# Mutating a nanobody against a DUF5679 domain-containing protein

The surface this nanobody covered was built mostly from beta strands, with helices and loops around them. It offered a tryptophan and several aliphatic side chains, interspersed with charged groups. The target was a DUF5679 domain-containing protein from unclassified Planctomycetota, and the sequence used may be just one domain of it.

Target sequence: MATIPFPQFTPSARNRWEKVPDWAREKILETVWCGNCLAGTPMQLRVGRMENKCLILEGTCETCGNDVVRLIEPEE

Starting nanobody: QVQLQESGGGLEQPGGSLRLSCATSGVGYDMILMGWYRQAPGKQRELVATFNHKWWGKYADFVEGRFTISRDNAKNTVYLQMNGLRPEDTAVYYCHAYTEEHWTYELFFYWGQGTQVTVSS

Modelled complex:
Amino acid sequence: MATIPFPQFTPSARNRWEKVPDWAREKILETVWCGNCLAGTPMQLRVGRMENKCLILEGTCETCGNDVVRLIEPEE
Amino acid sequence: QVQLQESGGGLEQPGGSLRLSCATSGVGYDMILMGWYRQAPGKQRELVATFNHKWWGKYADFVEGRFTISRDNAKNTVYLQMNGLRPEDTAVYYCHAYTEEHWTYELFFYWGQGTQVTVSS
Repeated sequence: MATIPFPQFTPSARNRWEKVPDWAREKILETVWCGNCLAGTPMQLRVGRMENKCLILEGTCETCGNDVVRLIEPEE
Repeated sequence: QVQLQESGGGLEQPGGSLRLSCATSGVGYDMILMGWYRQAPGKQRELVATFNHKWWGKYADFVEGRFTISRDNAKNTVYLQMNGLRPEDTAVYYCHAYTEEHWTYELFFYWGQGTQVTVSS
């Protein structure tokens, strides 16, 4: 039986994500590029991690279920 | 105004190679994700490869290691090196990118005009 757990963040990714205001977090998750739908779509967030100083948000497209990612650049 | 311009398409024999280029202009410093898509006649446009800034990328399964996406940051140009071409690779290839508005996190999407790749049997 498959379950959908709450998002899993590494400690550094959580710290970076928590610096993003709540309204912006909602906006970010409402629009990610889905290469299957060829459009911006909402995502079901599953994983947050850091790579090369960028915050990587991974999940699935709520429209078609395809894997999607949203990258957040480092802040100055 | 952001613009994407593809080049490098043409006619090739099976097993041949082509290198596609996508030059960007306008607002290159806000580019977040770039990629290549293709559309054969009568079919939907489909992902070929995506490339984010430095290291994150994804290839469609049909690529089977034959294509490589890369970027020359100094020229604001993304490349698709296509090797081992097959007739089923015949399509119009499109460059795609999106930008992110800094204060609002809003995304804006852009497509190029396309470049034709034809692989004769």

All structures and binding effects here came from computation, with nothing measured at the bench. Numbering runs sequentially along each chain and follows no antibody scheme.

In the starting model, binder Tyr37, His96, Tyr98, Phe109 and Trp111 gathered around target Trp33. Target Arg70 made a salt bridge with binder Glu100 and a hydrogen bond with the backbone of binder Tyr105. Each design was made by mutating the running best binder and was then compared with it.

## Design 1: F109L

Binder Phe109, in CDR3, rested against target Trp33 and Gly40. If F109L were made, the prediction went, binding would probably be severely compromised. No reliable bound arrangement emerged. Leucine is hydrophobic but lacks a flat ring, which may have been needed beside the tryptophan.

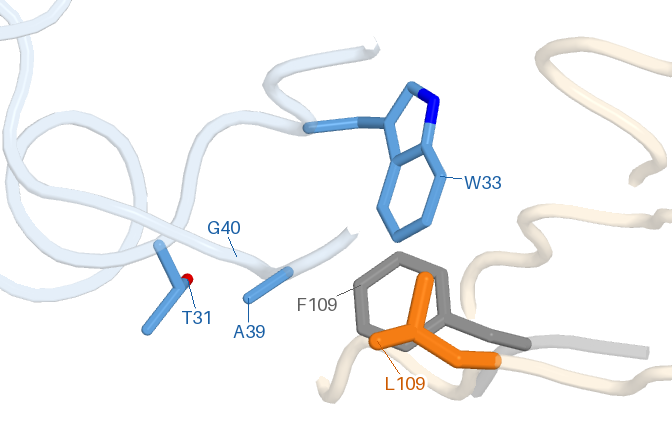
F109L, with the old side chain in gray, the new one in orange, and target Thr31, Trp33, Ala39 and Gly40 in blue. Each close-up shows one of several predicted models, with close polar atoms joined by dashes; the description keeps to bonds found in a majority of the models.

## Design 2: F109M

The same ring, next to target Trp33 and Gly40, was exchanged for a flexible methionine. The F109M variant's affinity was estimated to be far lower than that of the running best. Again the binder could not be placed with confidence, suggesting that hydrophobicity alone was not enough here.

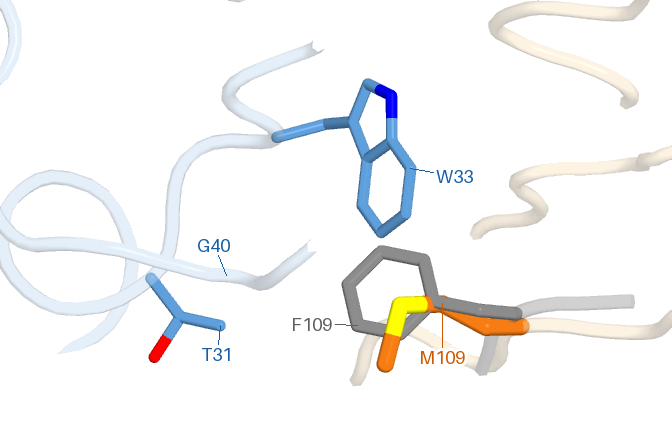
F109M beside target Thr31, Trp33 and Gly40.

## Design 3: H96D

Binder His96, also in CDR3, lay against target Trp33. The H96D variant was predicted to lose a great deal of affinity. Its bound position was too uncertain to read contacts from, but a carboxylate would plausibly be costly to bury against an indole ring.

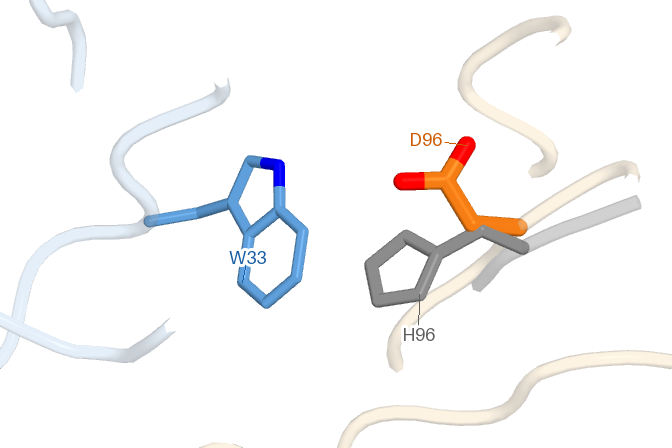
H96D next to target Trp33.

## Design 4: G57I

Binder Gly57, in CDR2, had no consistent contact with the target. Judged against the running best, G57I conferred improved predicted binding, and it was carried forward. Isoleucine made no lasting contact either, so the contacts did not explain the gain. It may have restricted the backbone next to binder Trp55 and Trp56.

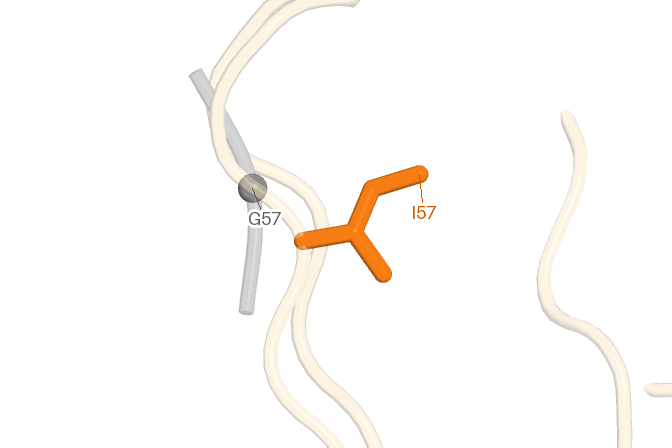
G57I, with no target residue near enough to draw.

## Design 5: H96L

Leucine replaced binder His96, the CDR3 neighbor of target Trp33. Provided H96L was present, the binder's hold was expected to loosen. Leucine still touched the tryptophan, so the histidine probably offered something more, such as its flat shape or polar nitrogens.

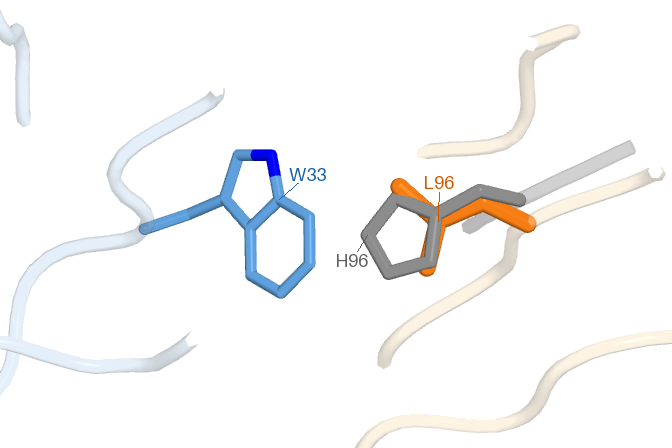
H96L alongside target Trp33.

## Design 6: H96I

Next, beta-branched isoleucine took the place of binder His96 at target Trp33. If H96I were made, binding would probably be compromised, according to the calculation. The tryptophan contact survived, and binder Tyr37 gained a hydrogen bond to the backbone of target Gly35. Even so, an aliphatic group again seemed a poor substitute for the imidazole.

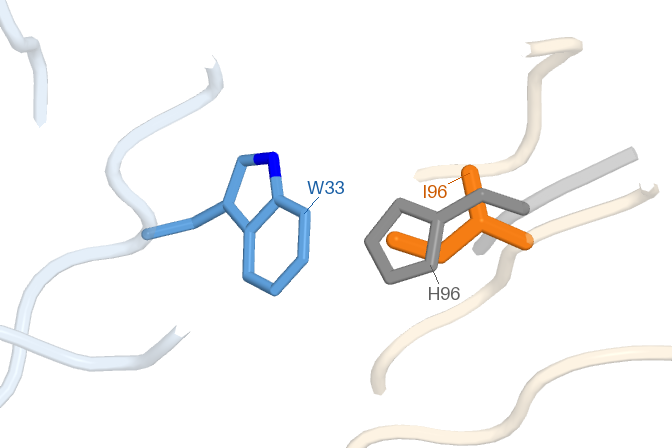
H96I with target Trp33.

## Design 7: L107D

Binder Leu107, in CDR3, leaned on target Thr31 and Arg70. The L107D variant's affinity was estimated to be much lower than that of the running best. Aspartate kept only the threonine contact and formed no salt bridge with the arginine. Binder Tyr105 also lost its backbone hydrogen bond to target Arg70, although binder Asn52 reached target Leu71. The leucine's packing may have helped hold the arginine in place.

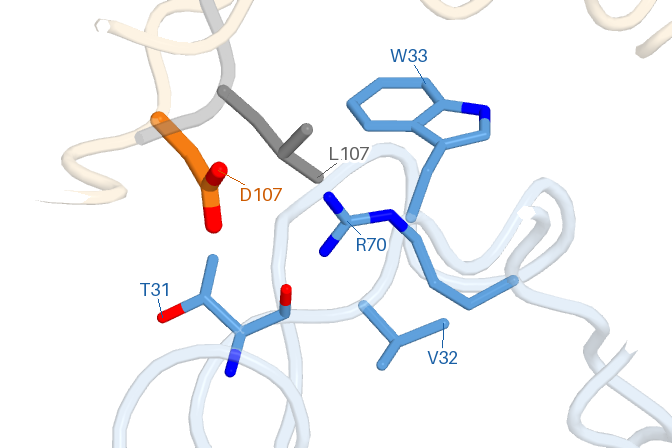
L107D among target Thr31, Val32, Trp33 and Arg70.

## Design 8: W56R, E106L and F109D

In CDR2, binder Trp56 touched target Val69. In CDR3, binder Glu106 met target Lys27, and binder Phe109 lay against target Thr31, Trp33 and Gly40. The variant carrying W56R, E106L and F109D was predicted to lose affinity heavily, and no trustworthy complex resulted. F109D was a natural suspect given the earlier replacements there, but its share could not be separated.

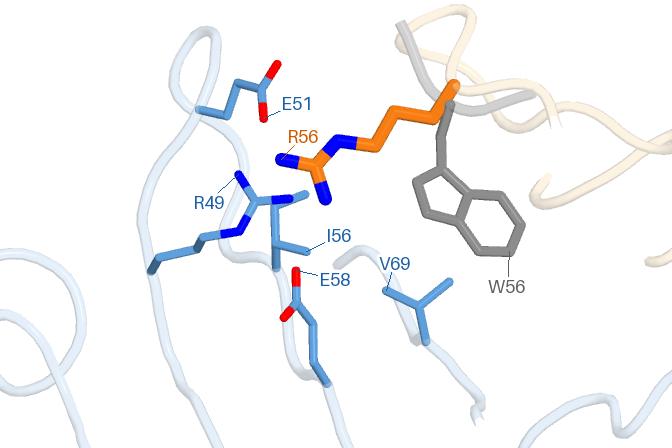
W56R, laid onto the earlier design's pose, near target Glu51, Ile56, Glu58 and Val69.

## Design 9: H96Y

This mutation put a larger aromatic ring where binder His96 met target Trp33. Judged against the running best, H96Y conferred diminished binding in the model. Tyrosine kept that contact, binder Tyr37 gained a hydrogen bond to the backbone of target Gly35, and binder Asn52 touched target Leu71. With acidic, aliphatic and larger aromatic replacements all falling short, the site appeared to prefer histidine's small polar ring.

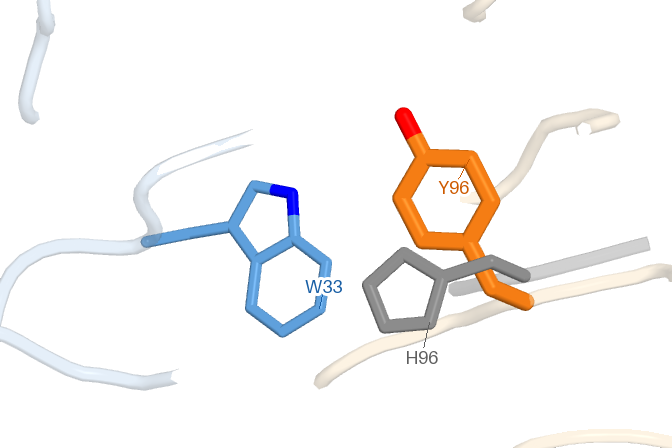
H96Y beside target Trp33.

## Design 10: Y98I

Binder Tyr98 was another CDR3 residue bordering target Trp33. Provided Y98I was present, the binder's hold was predicted to tighten, and the mutation joined G57I in the running best. Isoleucine maintained the tryptophan contact, while binder Asn52 settled against target Leu71. A more compact side chain may have fitted better among the surrounding rings.

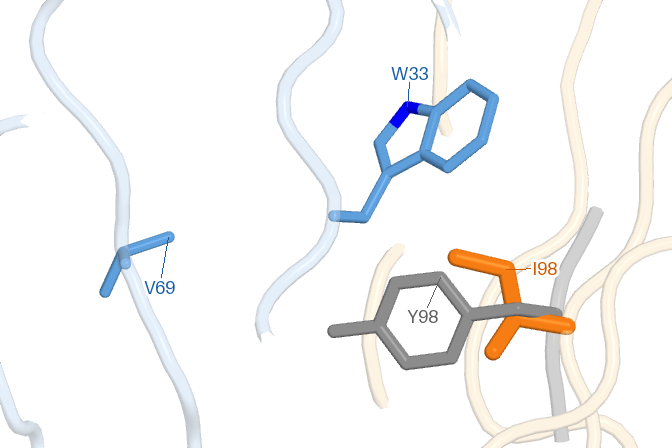
Y98I with target Trp33 and Val69.

## Design 11: N52Y

Binder Asn52, in CDR2, now sat against target Leu71. If N52Y were made, modelled binding would probably be left about where it was. Tyrosine touched target Val69 and Leu71 and hydrogen-bonded to the latter's backbone. These additions brought no evident benefit, for reasons the contacts did not reveal, and the asparagine stayed.

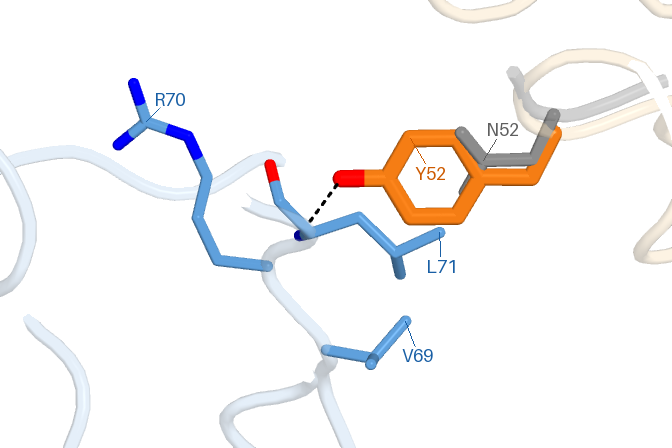
N52Y near target Val69, Arg70 and Leu71.

## Design 12: W103E

Binder Trp103, in CDR3, only grazed target Trp23. The W103E variant's affinity was estimated to be close to that of the running best. Glutamate was just as peripheral, which probably explained the tolerance, though a salt bridge between binder Glu106 and target Lys27 disappeared. The running best was unchanged.

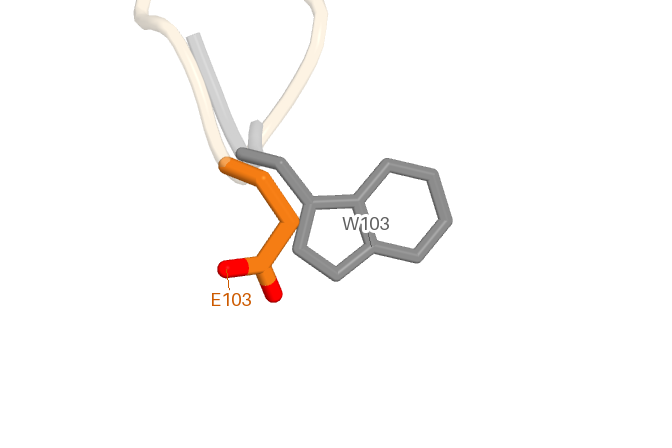
W103E, with no target residue close enough to appear.

## Design 13: I98F

Binder Ile98, lying against target Trp33, was changed to phenylalanine. The I98F variant was predicted to suffer a large loss of affinity. The ring touched target Trp33 and Arg70, but binder Tyr105 lost its backbone hydrogen bond to that arginine, and binder Trp55 came away from target Ile56. Since isoleucine had also outperformed tyrosine, a bulky ring here probably crowded the interface.

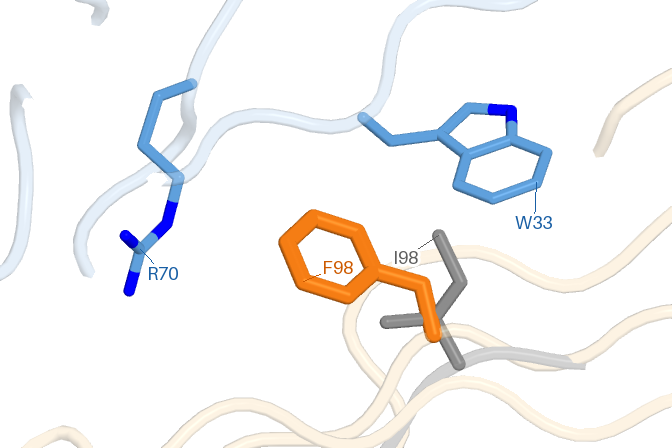
I98F beside target Trp33 and Arg70.

## Design 14: H53R

Binder His53, in CDR2, touched target Leu71 and Glu73 and hydrogen-bonded to the glutamate. Judged against the running best, H53R conferred weaker computed binding. Arginine formed a salt bridge with target Glu73 but gave up the leucine contact. A charge pair on such a flexible side chain may not have repaid the lost packing.

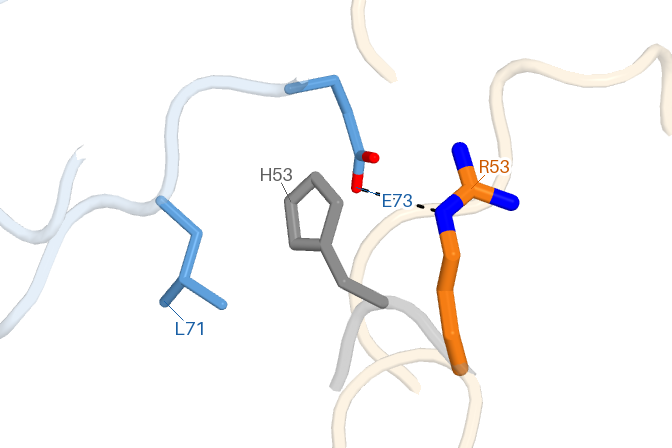
H53R with target Leu71 and Glu73.

## Design 15: D30S, I32Y and W103E

In the running best, binder Asp30 and Ile32 in CDR1 had no persistent target contact, and binder Trp103 merely brushed target Trp23. Provided D30S, I32Y and W103E were all present, the binder's hold was expected to tighten, and the three were carried forward.

Binder Tyr32 packed against target Leu71 and hydrogen-bonded to its backbone, while binder His53 let go of that leucine. The new serine made no regular contact, and the glutamate stayed marginal. The tyrosine offered the most visible explanation, especially as W103E alone had been neutral, but no design isolated it.

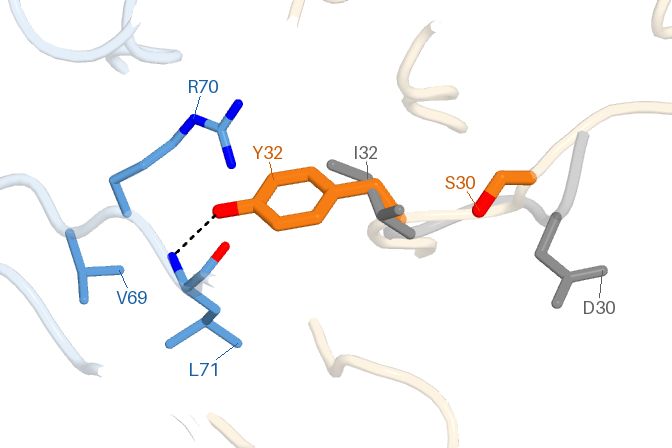
I32Y and D30S, shown with target Val69, Arg70 and Leu71.

## Design 16: G28I, I98V and H102R

Binder Gly28 in CDR1 and His102 in CDR3 had no stable partners on the target, whereas binder Ile98 touched target Trp33. If G28I, I98V and H102R were made together, predicted binding would probably suffer.

Valine retained the tryptophan contact, arginine hydrogen-bonded to the backbone of target Pro74, and binder Ile28 found no steady partner. Binder Tyr32 moved its hydrogen bond from the backbone of target Leu71 to that of Val69. Binder Leu33 and Leu107 gained contacts with target Trp33 and Thr31, respectively, while binder Trp55 and Trp56 lost theirs with target Cys54 and Leu71. That rearrangement may have been costly, but it could not be assigned to one mutation.

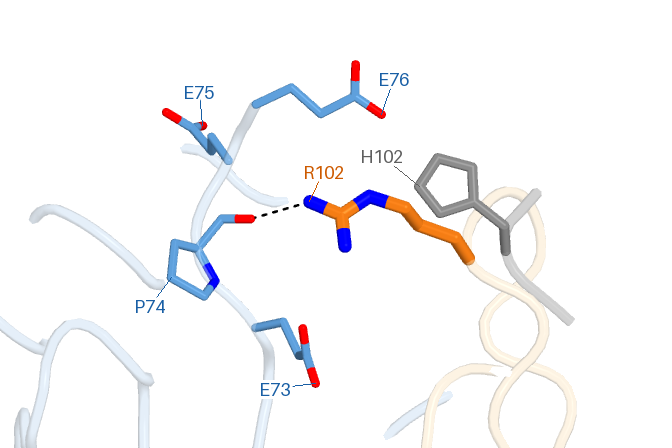
H102R near target Glu73, Pro74, Glu75 and Glu76.

## Design 17: W55G, W56R and L107F

Binder Trp55, in CDR2, spread across target Glu51, Asn52, Cys54 and Ile56. Binder Trp56 covered target Val69 and Leu71, and binder Leu107 met target Arg70. The variant combining W55G, W56R and L107F was predicted to lose affinity sharply.

Glycine held no contact, arginine formed a salt bridge with target Glu51, and phenylalanine touched target Thr31, Val32 and Arg70. Binder Phe109 picked up target Thr31, but binder Tyr37 and Asn52 stopped packing against target Trp33 and Leu71, respectively. Removing both indoles probably sacrificed much hydrophobic packing, although L107F could also have contributed.

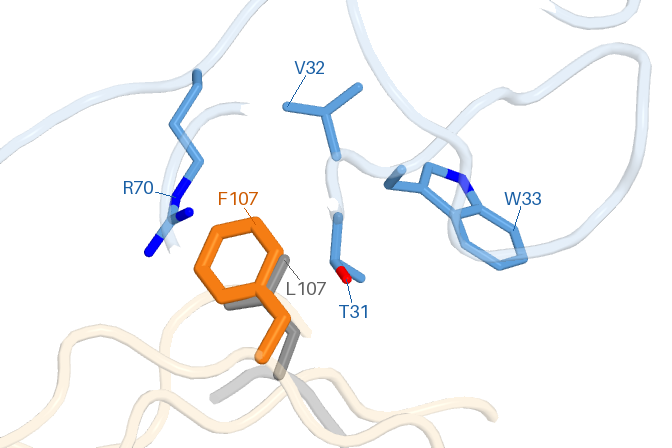
L107F among target Thr31, Val32, Trp33 and Arg70.

## Design 18: W55G

Here W55G alone removed the binder ring that covered target Glu51, Asn52, Cys54 and Ile56. Judged against the running best, it conferred diminished predicted binding.

Glycine made no lasting contact, and binder Asn52 left target Leu71. Neighbors partly filled in, with binder Lys54 reaching target Cys54 and binder Trp56 reaching target Glu51 and Ile56. The milder loss suggested that W56R, L107F or both had added to the damage in the previous design.

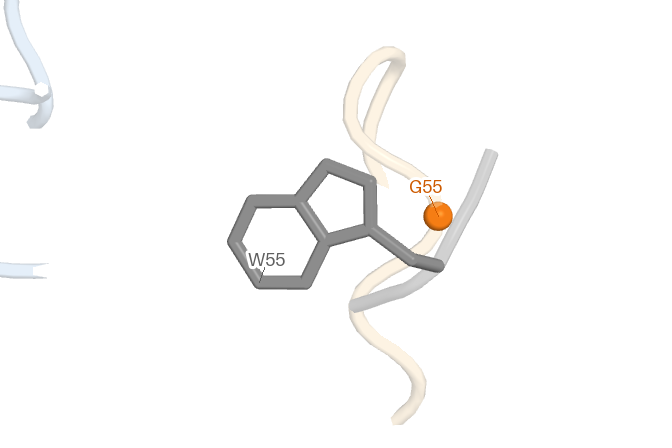
W55G, with the old binder laid onto the new pose and no target residue near enough to draw.

## The best design overall

Design 15 finished as the best, carrying D30S, I32Y, G57I, Y98I and W103E. Its predicted binding was far better than that of the starting nanobody, and its interface was modelled with confidence.

Final sequence: QVQLQESGGGLEQPGGSLRLSCATSGVGYSMYLMGWYRQAPGKQRELVATFNHKWWIKYADFVEGRFTISRDNAKNTVYLQMNGLRPEDTAVYYCHAITEEHETYELFFYWGQGTQVTVSS

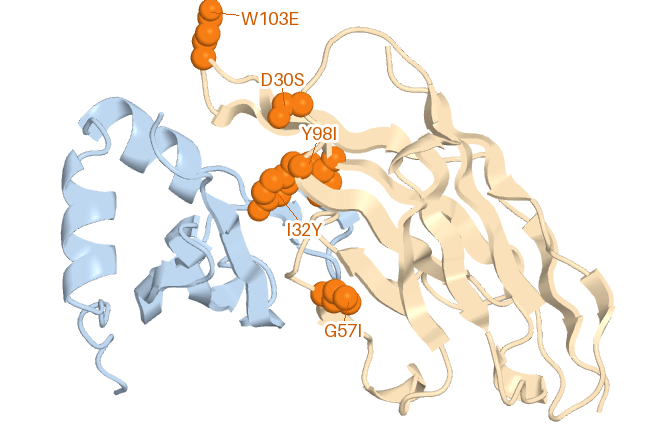
The final complex, with the target in pale blue, the binder in pale orange, and side chains that differ from the start as orange spheres.

## What this target wants from a binder

The predictions favored a closely fitted enclosure for target Trp33. On the binder, that meant histidine at 96, a compact isoleucine at 98 and an aromatic phenylalanine at 109, alongside framework Tyr37 and Trp111, which were never varied. At target Arg70, they favored keeping the binder's hydrophobic Leu107, in a setting that included the Glu100 salt bridge and the Tyr105 backbone hydrogen bond.

On the neighboring surface, the preferred binder laid a broad Trp55 over the patch around target Cys54 and Ile56, put Trp56 on target Val69 and Leu71, and reached the latter's backbone with Tyr32. Of those three, only Trp55 was tested by itself. Isoleucine was favored over glycine at binder position 57 despite having no steady contact, while positions 52 and 103 tolerated the substitutions tried.

The predictions argued against aspartate at binder positions 96 and 107, bulky rings at 98, arginine at 53, and removing the rings at 55 or 109. An added hydrogen bond or salt bridge did not reliably improve predicted binding, particularly when existing packing was lost along the way.